Mutations in a minibinder against a Brochothrix isomerase

The target is N-(5'-phosphoribosyl)anthranilate isomerase from Brochothrix.

Target sequence: MTAVKICGLMTVAAVTAAAKAGADYIGFVLTPSKRQVSLAQAANLRKMAGNAKVVGVFLEPTAVFIQEAIAVIGLDFVQIHGALPSDLLLERPLIKARSLMEPPVSNAVYAELIDAPTPGSGKVVDWSAITAGAHPLWLAGGLTAANVSEAIRIVKPAVVDVSSGVETNGSKDSNKIIQFITTVQQLTKEEQ

Starting minibinder: MDDDMTPLERVIRMFREAARNGGNGDFEDIEEAKQILRAIIDNADDDPDAALRARSILDFLES

Here is the predicted structure of the unmutated complex.
């Protein structure tokens, strides 16, 4: 069974749509990006998360900032791109992102996330080249409702993670969010 | 008296400070950081490890 993550959420409407459609994870980008929300904004948006697990997404963070984000927002998971802080002592499950060109993570992590080299482009990578390491595999990058069924069939990831593939004109599109989640859920029903 | 930080270290420090300040108000700083990252990548022969890390950061920012 493949779980669904909707990432880069910035509005009550988008968080509500993801939660009501049955997303397993929702993601807030907490470090500089076009999708960044502040800790206070994410804490407010979390109220609409329903049963979804809340993931904080960080680029090159300090351990102090991660701990503050956990405290302010009530994060369930921490997702890190780039270097792990050397002094990180984390009481939440850690998802470590890497590119296809990097070796599997040797650290004790909850999952590895493979992100596409051209994030947000919609380009399909060669999924047959993706191999799971010692940890559960989360698949991101270039996913859409149109391609996610094939990505799941080839890669067999634990989680599929989408951001730009559910956007219209750079903003989260509630209908695309619902369609993405429904597509994955339908695939799971067909496997029974 | 000057800080001897590399350009990459300065960009990472900028991002960490901007993260603590939160919000959408620093788009100009992000675009400046991207320009510095591209310069590091363009000069990969000088410091290949810095260029790899700069590429990873830039890919995230452009996702």
């Amino acid at each position: 069974m493949t779980a669904v993550k909707i990432c880069g959420l910035m509005t009550v409407a988008a968080v509500t749509a993801a939660a009501k459609a049955g997303a397993d994870y929702i993601g807030f980008v907490l470090t500089p990006s076009k999708r960044q929300v502040s800790l206070a904004q994410a804490a407010n948006l979390r109220k609409m998360a329903g049963n979804a697990k809340v993931v904080g997404v960080f680029l090159e963070p300090t351990a102090v900032f991660i701990q503050e984000a956990i405290a302010v927002i009530g994060l369930d998971f921490v997702q890190i791109h780039g270097a792990l802080p050397s002094d990180l002592l984390l009481e939440r499950p850690l998802i470590k992102a890497r590119s296809l060109m990097e070796p599997p993570v040797s650290n004790a992590v909850y999952a590895e996330l493979i992100d596409a080299p051209t994030p947000g482009s919609g380009k399909v990578v060669d999924w047959s080249a993706i191999t799971a390491g010692a940890h559960p595999l989360w698949l991101a990058g270039g996913l859409t409702a149109a391609n996610v069924s094939e990505a799941i069939r080839i890669v067999k990831p634990a989680v599929v993670d989408v951001s730009s593939g559910v956007e219209t004109n750079g903003s989260k599109d509630s209908n695309k969010i619902i369609q993405f989640i429904t597509t994955v859920q339908q695939l799971t029903k067909e496997e029974q | 008296m000057d800080d001897d930080m590399t350009p990459l270290e300065r960009v990472i420090r900028m991002f960490r400070e901007a993260a603590r300040n939160g919000g959408n108000g620093d788009f100009e700083d992000i675009e400046e950081a991207k320009q510095i990252l591209r310069a590091i990548i363009d000069n990969a022969d000088d410091d290949p490890d810095a260029a790899l890390r700069a590429r990873s950061i830039l890919d995230f920012l452009e996702s």

All structures and binding outcomes described here were computed, not measured.

The first variant, R16E/F60L, changed two binder helices. R16 had formed a salt bridge with the target's E60, hydrogen-bonded to its backbone and touched T62, while binder F60 lay against target V29, V57, L59 and H81. Predicted affinity was far lower, and the starting design remained the baseline. No reliable binding pose emerged. Placing a negative charge near target E60 and removing the aromatic ring could each have contributed.

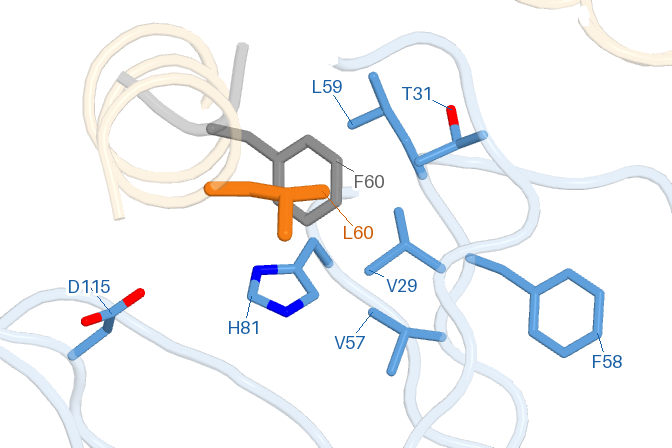
Binder F60L near target V29, V57, L59 and H81, with the old side chain gray, the new one orange and target residues blue. These views use one predicted model apiece and draw its polar contacts as dashes; the text goes by what most predictions agree on, which may be fewer bonds.

D59V/F60I replaced the same phenylalanine and its neighbor, which had no steady target contact. It ranked far worse. V59 reached target D115, but I60 kept only L59 and H81, and binder L61 lost its hold on target L59. The shorter, branched isoleucine probably could not span the hydrophobic strand surface as the ring had.

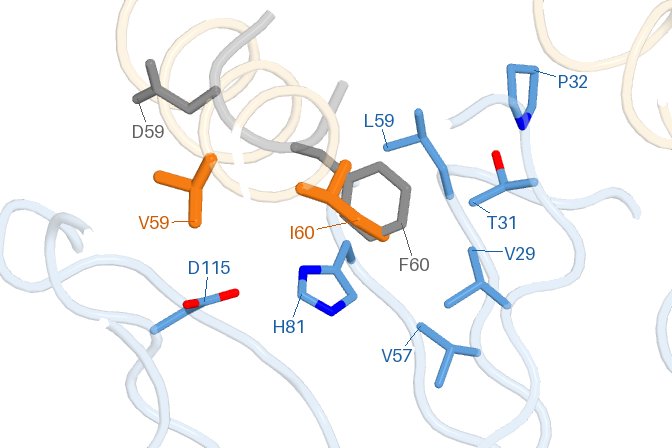
Binder D59V/F60I with target V29, V57, L59, H81 and D115.

N24R/F60H put another ring at position 60 and changed a loop residue that had no steady contact. The pair was predicted to weaken binding. R24 found no partner, and H60 touched target L59 and H81 but neither V29 nor V57. A smaller, more polar ring is probably a poor match for those valines.

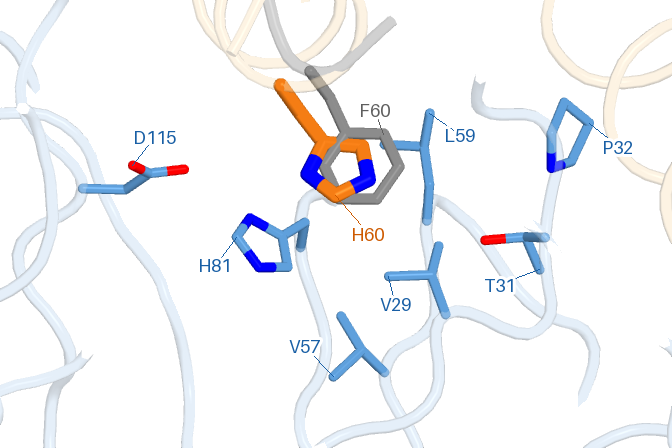
Binder F60H with target V29, V57, L59 and H81.

D59L/L61V altered both neighbors of binder F60, of which only L61 had packed on the target, at L59. The ranking was essentially unchanged, so the baseline stayed. Binder L59 met target D115, while V61 grazed P32, S33 and L59. Since position 59 tolerated a hydrophobic residue here, F60I looks the likelier cause of the loss with D59V/F60I.

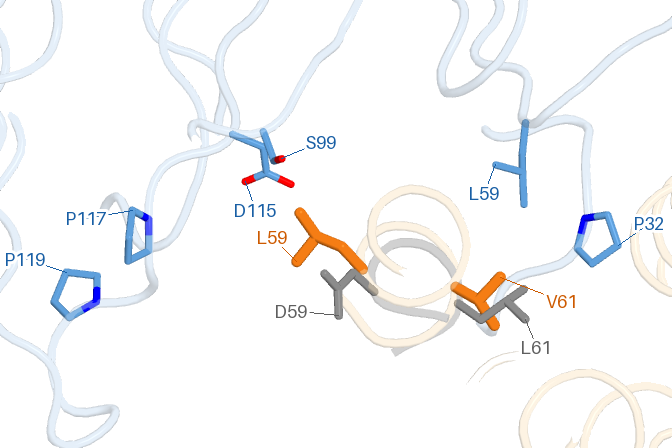
Binder D59L/L61V with target P32, L59 and D115.

I12N/A19G changed the first helix, where I12 had rested on target E60 and A19 on T31 and F65. Predicted affinity fell sharply. The binder shifted: N12 hydrogen-bonded to target E60, but R16 lost its bond to that residue's backbone, and G19 only brushed P32 and F65. Glycine removes a packing methyl group and tends to destabilize helices, though either mutation could have moved the pose.

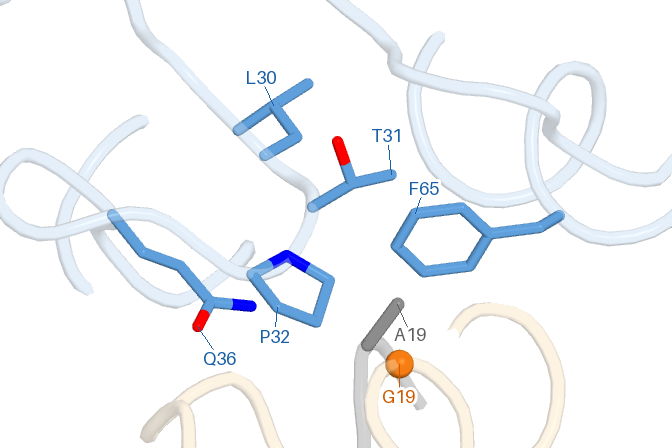
Binder A19G with target T31, P32 and F65.

F60Y/L61K added a hydroxyl to the ring lying on the target's strands and put a charge in place of the leucine touching target L59. This variant ranked much worse. The complex could not be modelled with confidence, leaving no contacts to interpret. Burying either polar group against a hydrophobic surface might be costly.

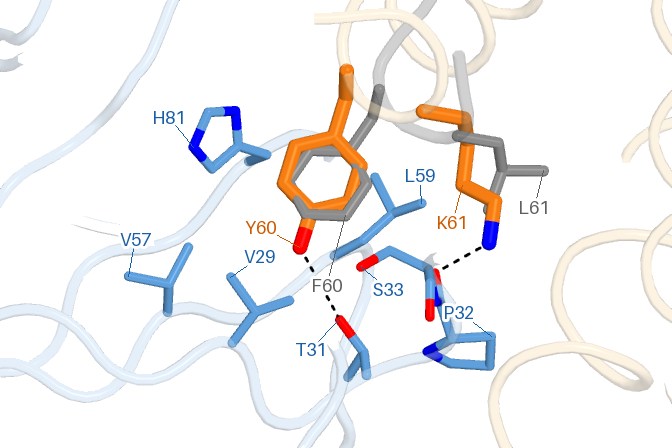
Binder F60Y/L61K with target V29, P32, V57 and L59.

A18L/S56I enlarged two small residues. A18 had grazed target P32 and Q36, and S56 had no steady contact. Predicted affinity was higher, and this variant became the baseline. L18 still only grazed the same residues, but I56 packed on target E102. Binder L52 also met target M101, while binder L61 lost its packing on target L59. Extra nonpolar contact along the third helix may have helped, although the L52 contact had also appeared in variants that ranked no better.

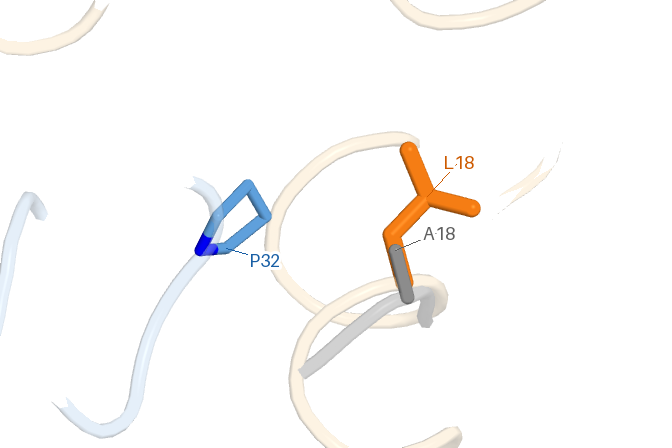
Binder A18L beside target P32.

F15L/L61V trimmed two hydrophobic residues. In the new baseline, F15 packed on target P32 and L59, and L61 barely reached P32. The change was predicted to strengthen binding, so both mutations joined A18L/S56I in the baseline. L15 kept the P32 contact, V61 lightly touched target P32, S33, K34 and L59, and binder S63's hydrogen bond to target K34 now ran between the two backbones. Smaller side chains may have let the binder settle against this loop, but neither mutation was tested alone, and L61V had brought no gain alongside D59L.

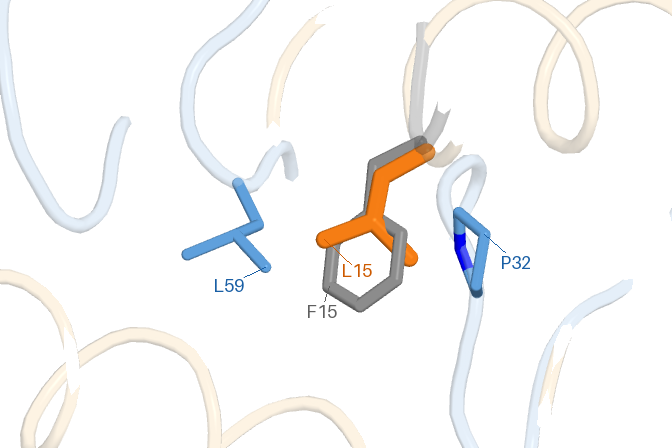
Binder F15L with target P32 and L59.

I12V/I30L made two conservative changes. I12 rested on target E60, and I30 by now had no steady contact. Predicted affinity stayed about level, and neither was kept. V12 preserved the packing and L30 barely touched target P32, so the interface was little altered.

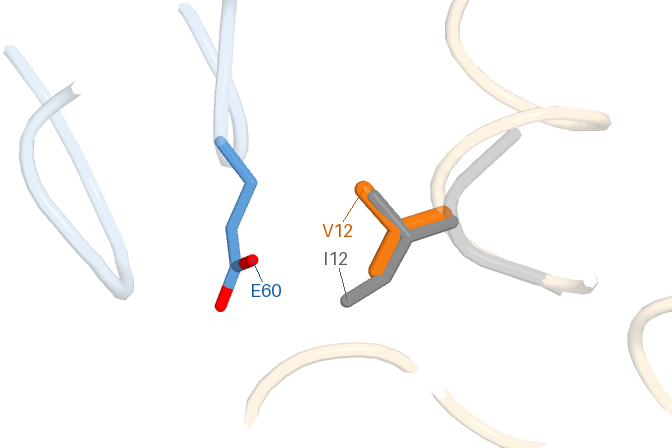
Binder I12V beside target E60.

R16V/S63D replaced two hydrogen-bonding residues. R16 bonded to the backbone of target E60 and touched T62, while S63 paired with the backbone of target K34. The variant ranked worse. V16 kept only T62, the backbone of D63 bonded to target R35 instead, and binder R20 lost target F65. Valine cannot supply arginine's side-chain hydrogen bond, a plausible cause, although the rearranged terminus may also have mattered.

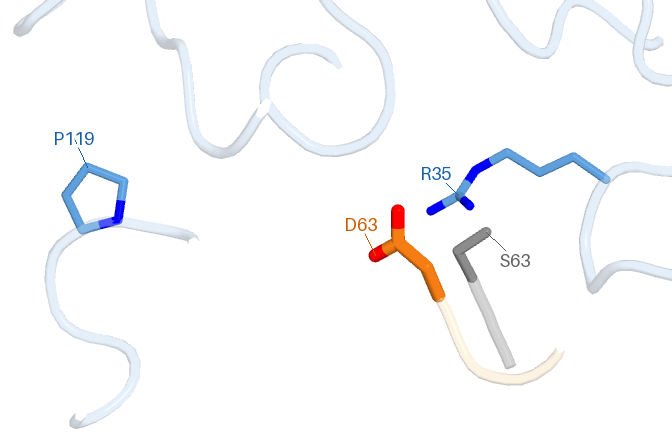
Binder S63D with target R35 and P119.

In I56D/F60M, the outgoing isoleucine had packed on target E102, and the phenylalanine on target V29, S33, V57, L59 and H81. Predicted affinity was lower. D56 brought its negative charge close to E102, and M60 retained only L59 and H81. Binder S63 also lost its backbone pairing with target K34. Charge repulsion and reduced hydrophobic coverage are both reasonable explanations.

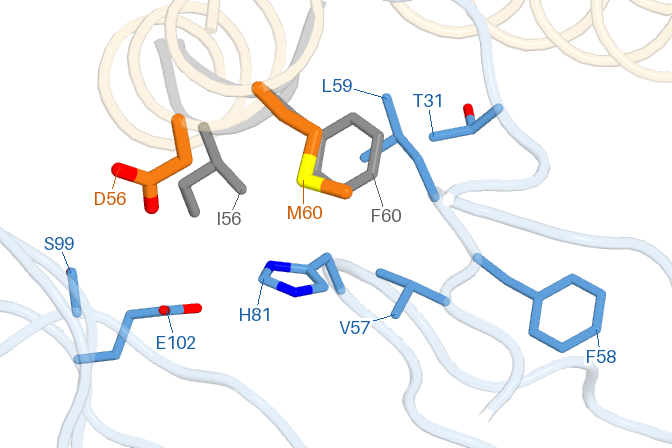
Binder I56D/F60M with target V57, L59, H81 and E102.

R16Y/G22Q replaced the arginine bonded to target E60 and a loop glycine that skimmed target Q36, V37, S38 and Q41. It was predicted to weaken binding greatly. Q22 packed on target S38 and L39 and bonded to the L39 backbone, but Y16 touched only T62, and binder I12 lost target E60. The new loop contacts apparently could not offset the loosened grip on E60, and the loop may also have needed glycine's flexibility.

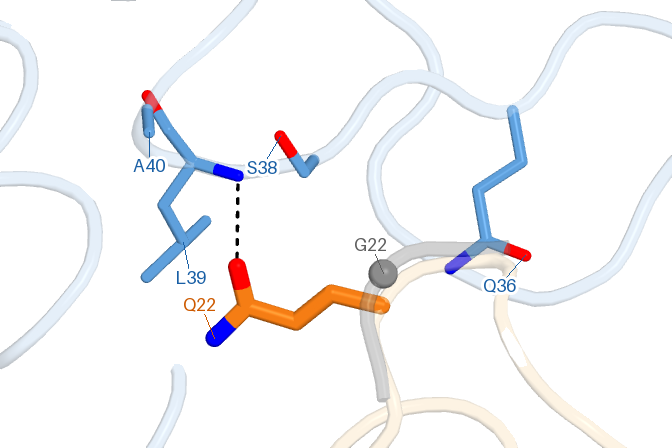
Binder G22Q with target Q36, S38 and L39.

I12V/G23P again shortened the residue resting on target E60, and changed a glycine that barely met target Q36. It ranked about the same as the baseline, which was retained. V12 still packed on E60, P23 lay against target Q36, V37 and S38, and binder F60 gained target F58. The contacts do not explain why this added packing brought no benefit.

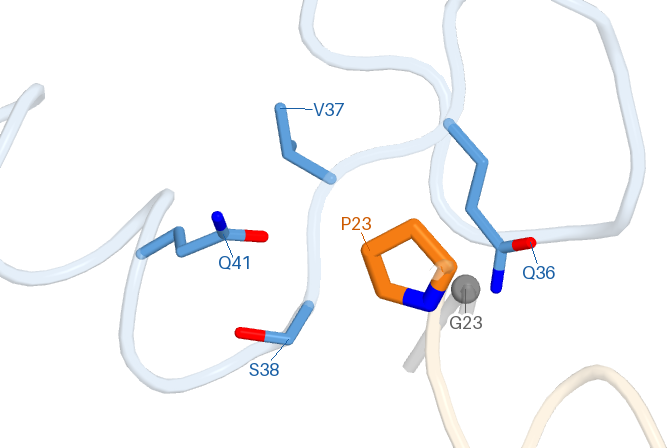
Binder G23P with target Q36, V37 and S38.

R16S/R53L removed both arginines that engaged target E60, R16 through a hydrogen bond to its backbone and R53 through a salt bridge. Predicted affinity dropped. S16 barely touched target T62, and L53 packed on E60 with no charge to pair with it. Losing these polar interactions probably accounted for the decline, though their separate shares are unknown.

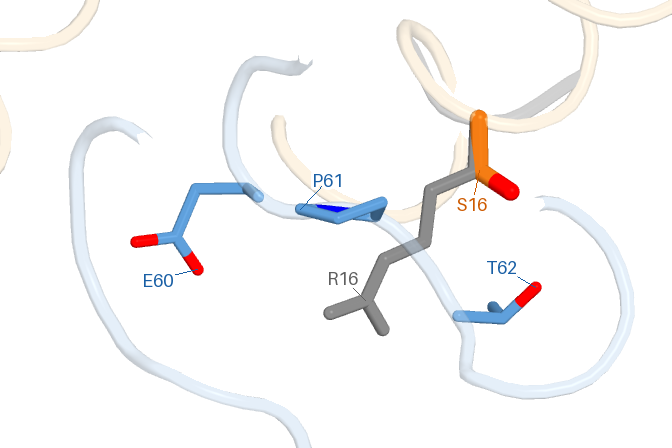
Binder R16S with target E60, P61 and T62.

L52F/I56A enlarged the residue on target M101 and shrank the one on target E102. The ranking hardly moved, and the baseline was unchanged. A56 had no steady contact, but F52 covered both M101 and E102. The ring may have taken over the isoleucine's role, suggesting that this loop can be covered from either position.

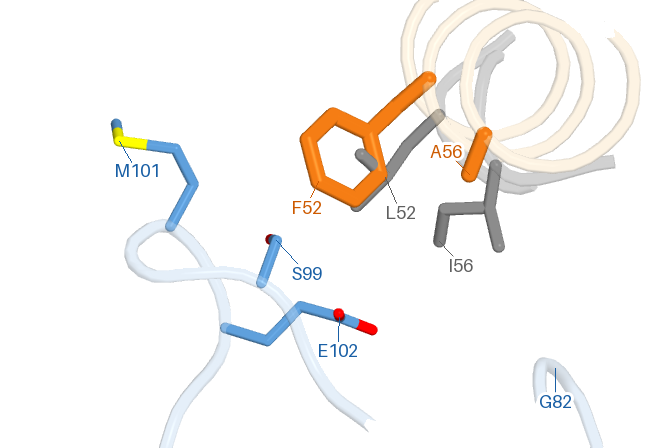
Binder L52F/I56A with target M101 and E102.

G23P/I57Q combined the loop proline near target Q36 with a polar replacement for I57, which had packed on target L59 and E60. Predicted affinity was about the same, and the variant was not adopted. P23 again lay against target Q36, V37 and S38. Q57 kept L59 and hydrogen-bonded to E60, while binder I12 lost E60. Glutamine's methylene groups and amide may together have made up for the lost packing.

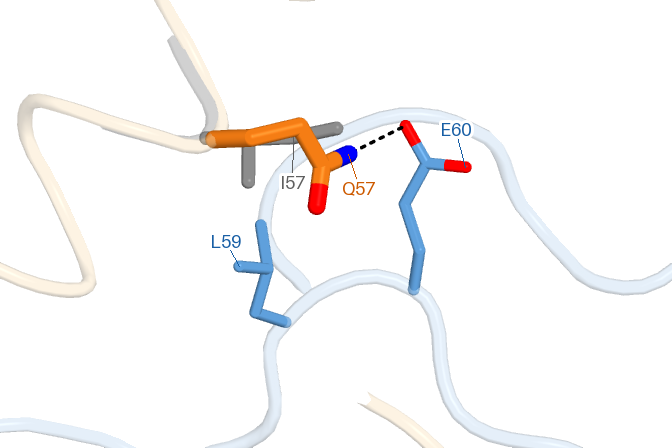
Binder I57Q with target L59 and E60.

The best design overall carried F15L/A18L/S56I/L61V. It ranked far better than the start, and its interface was predicted with confidence.

Final minibinder: MDDDMTPLERVIRMLRELARNGGNGDFEDIEEAKQILRAIIDNADDDPDAALRARIILDFVES

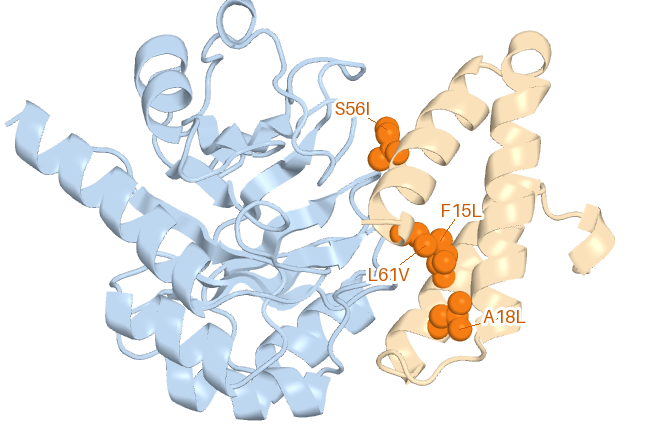
The whole final complex, with the target pale blue, the binder pale orange and the side chains that differ from the start shown as orange spheres.

For this target, the predictions favor phenylalanine at binder position 60, lying across the strand residues V29, V57, L59 and H81. They also favor arginine at position 16, bonded to the backbone of target E60, and the best design keeps R53 in a salt bridge with that glutamate. Every variant that replaced F60 or R16 ranked worse, although each also carried a second mutation.

Around these anchors, the predictions favor modest nonpolar side chains on the binder: isoleucine or valine at 12 against target E60, leucine at 15 against P32, and alanine at 19 against T31 and F65. Leucine at 18 and valine at 61 came with improved variants but touch the target only lightly. Binder positions 52 and 56 suit hydrophobic residues covering target M101 and E102, position 57 accepts isoleucine or glutamine, and the binder's C-terminal backbone bonds to target K34. The changes to avoid appear to be acidic residues facing target E60 or E102, smaller or more polar residues at binder position 60, and possibly glycine at 19. Extra contacts from binder loop positions 22 and 23 brought no predicted gain in the variants tried.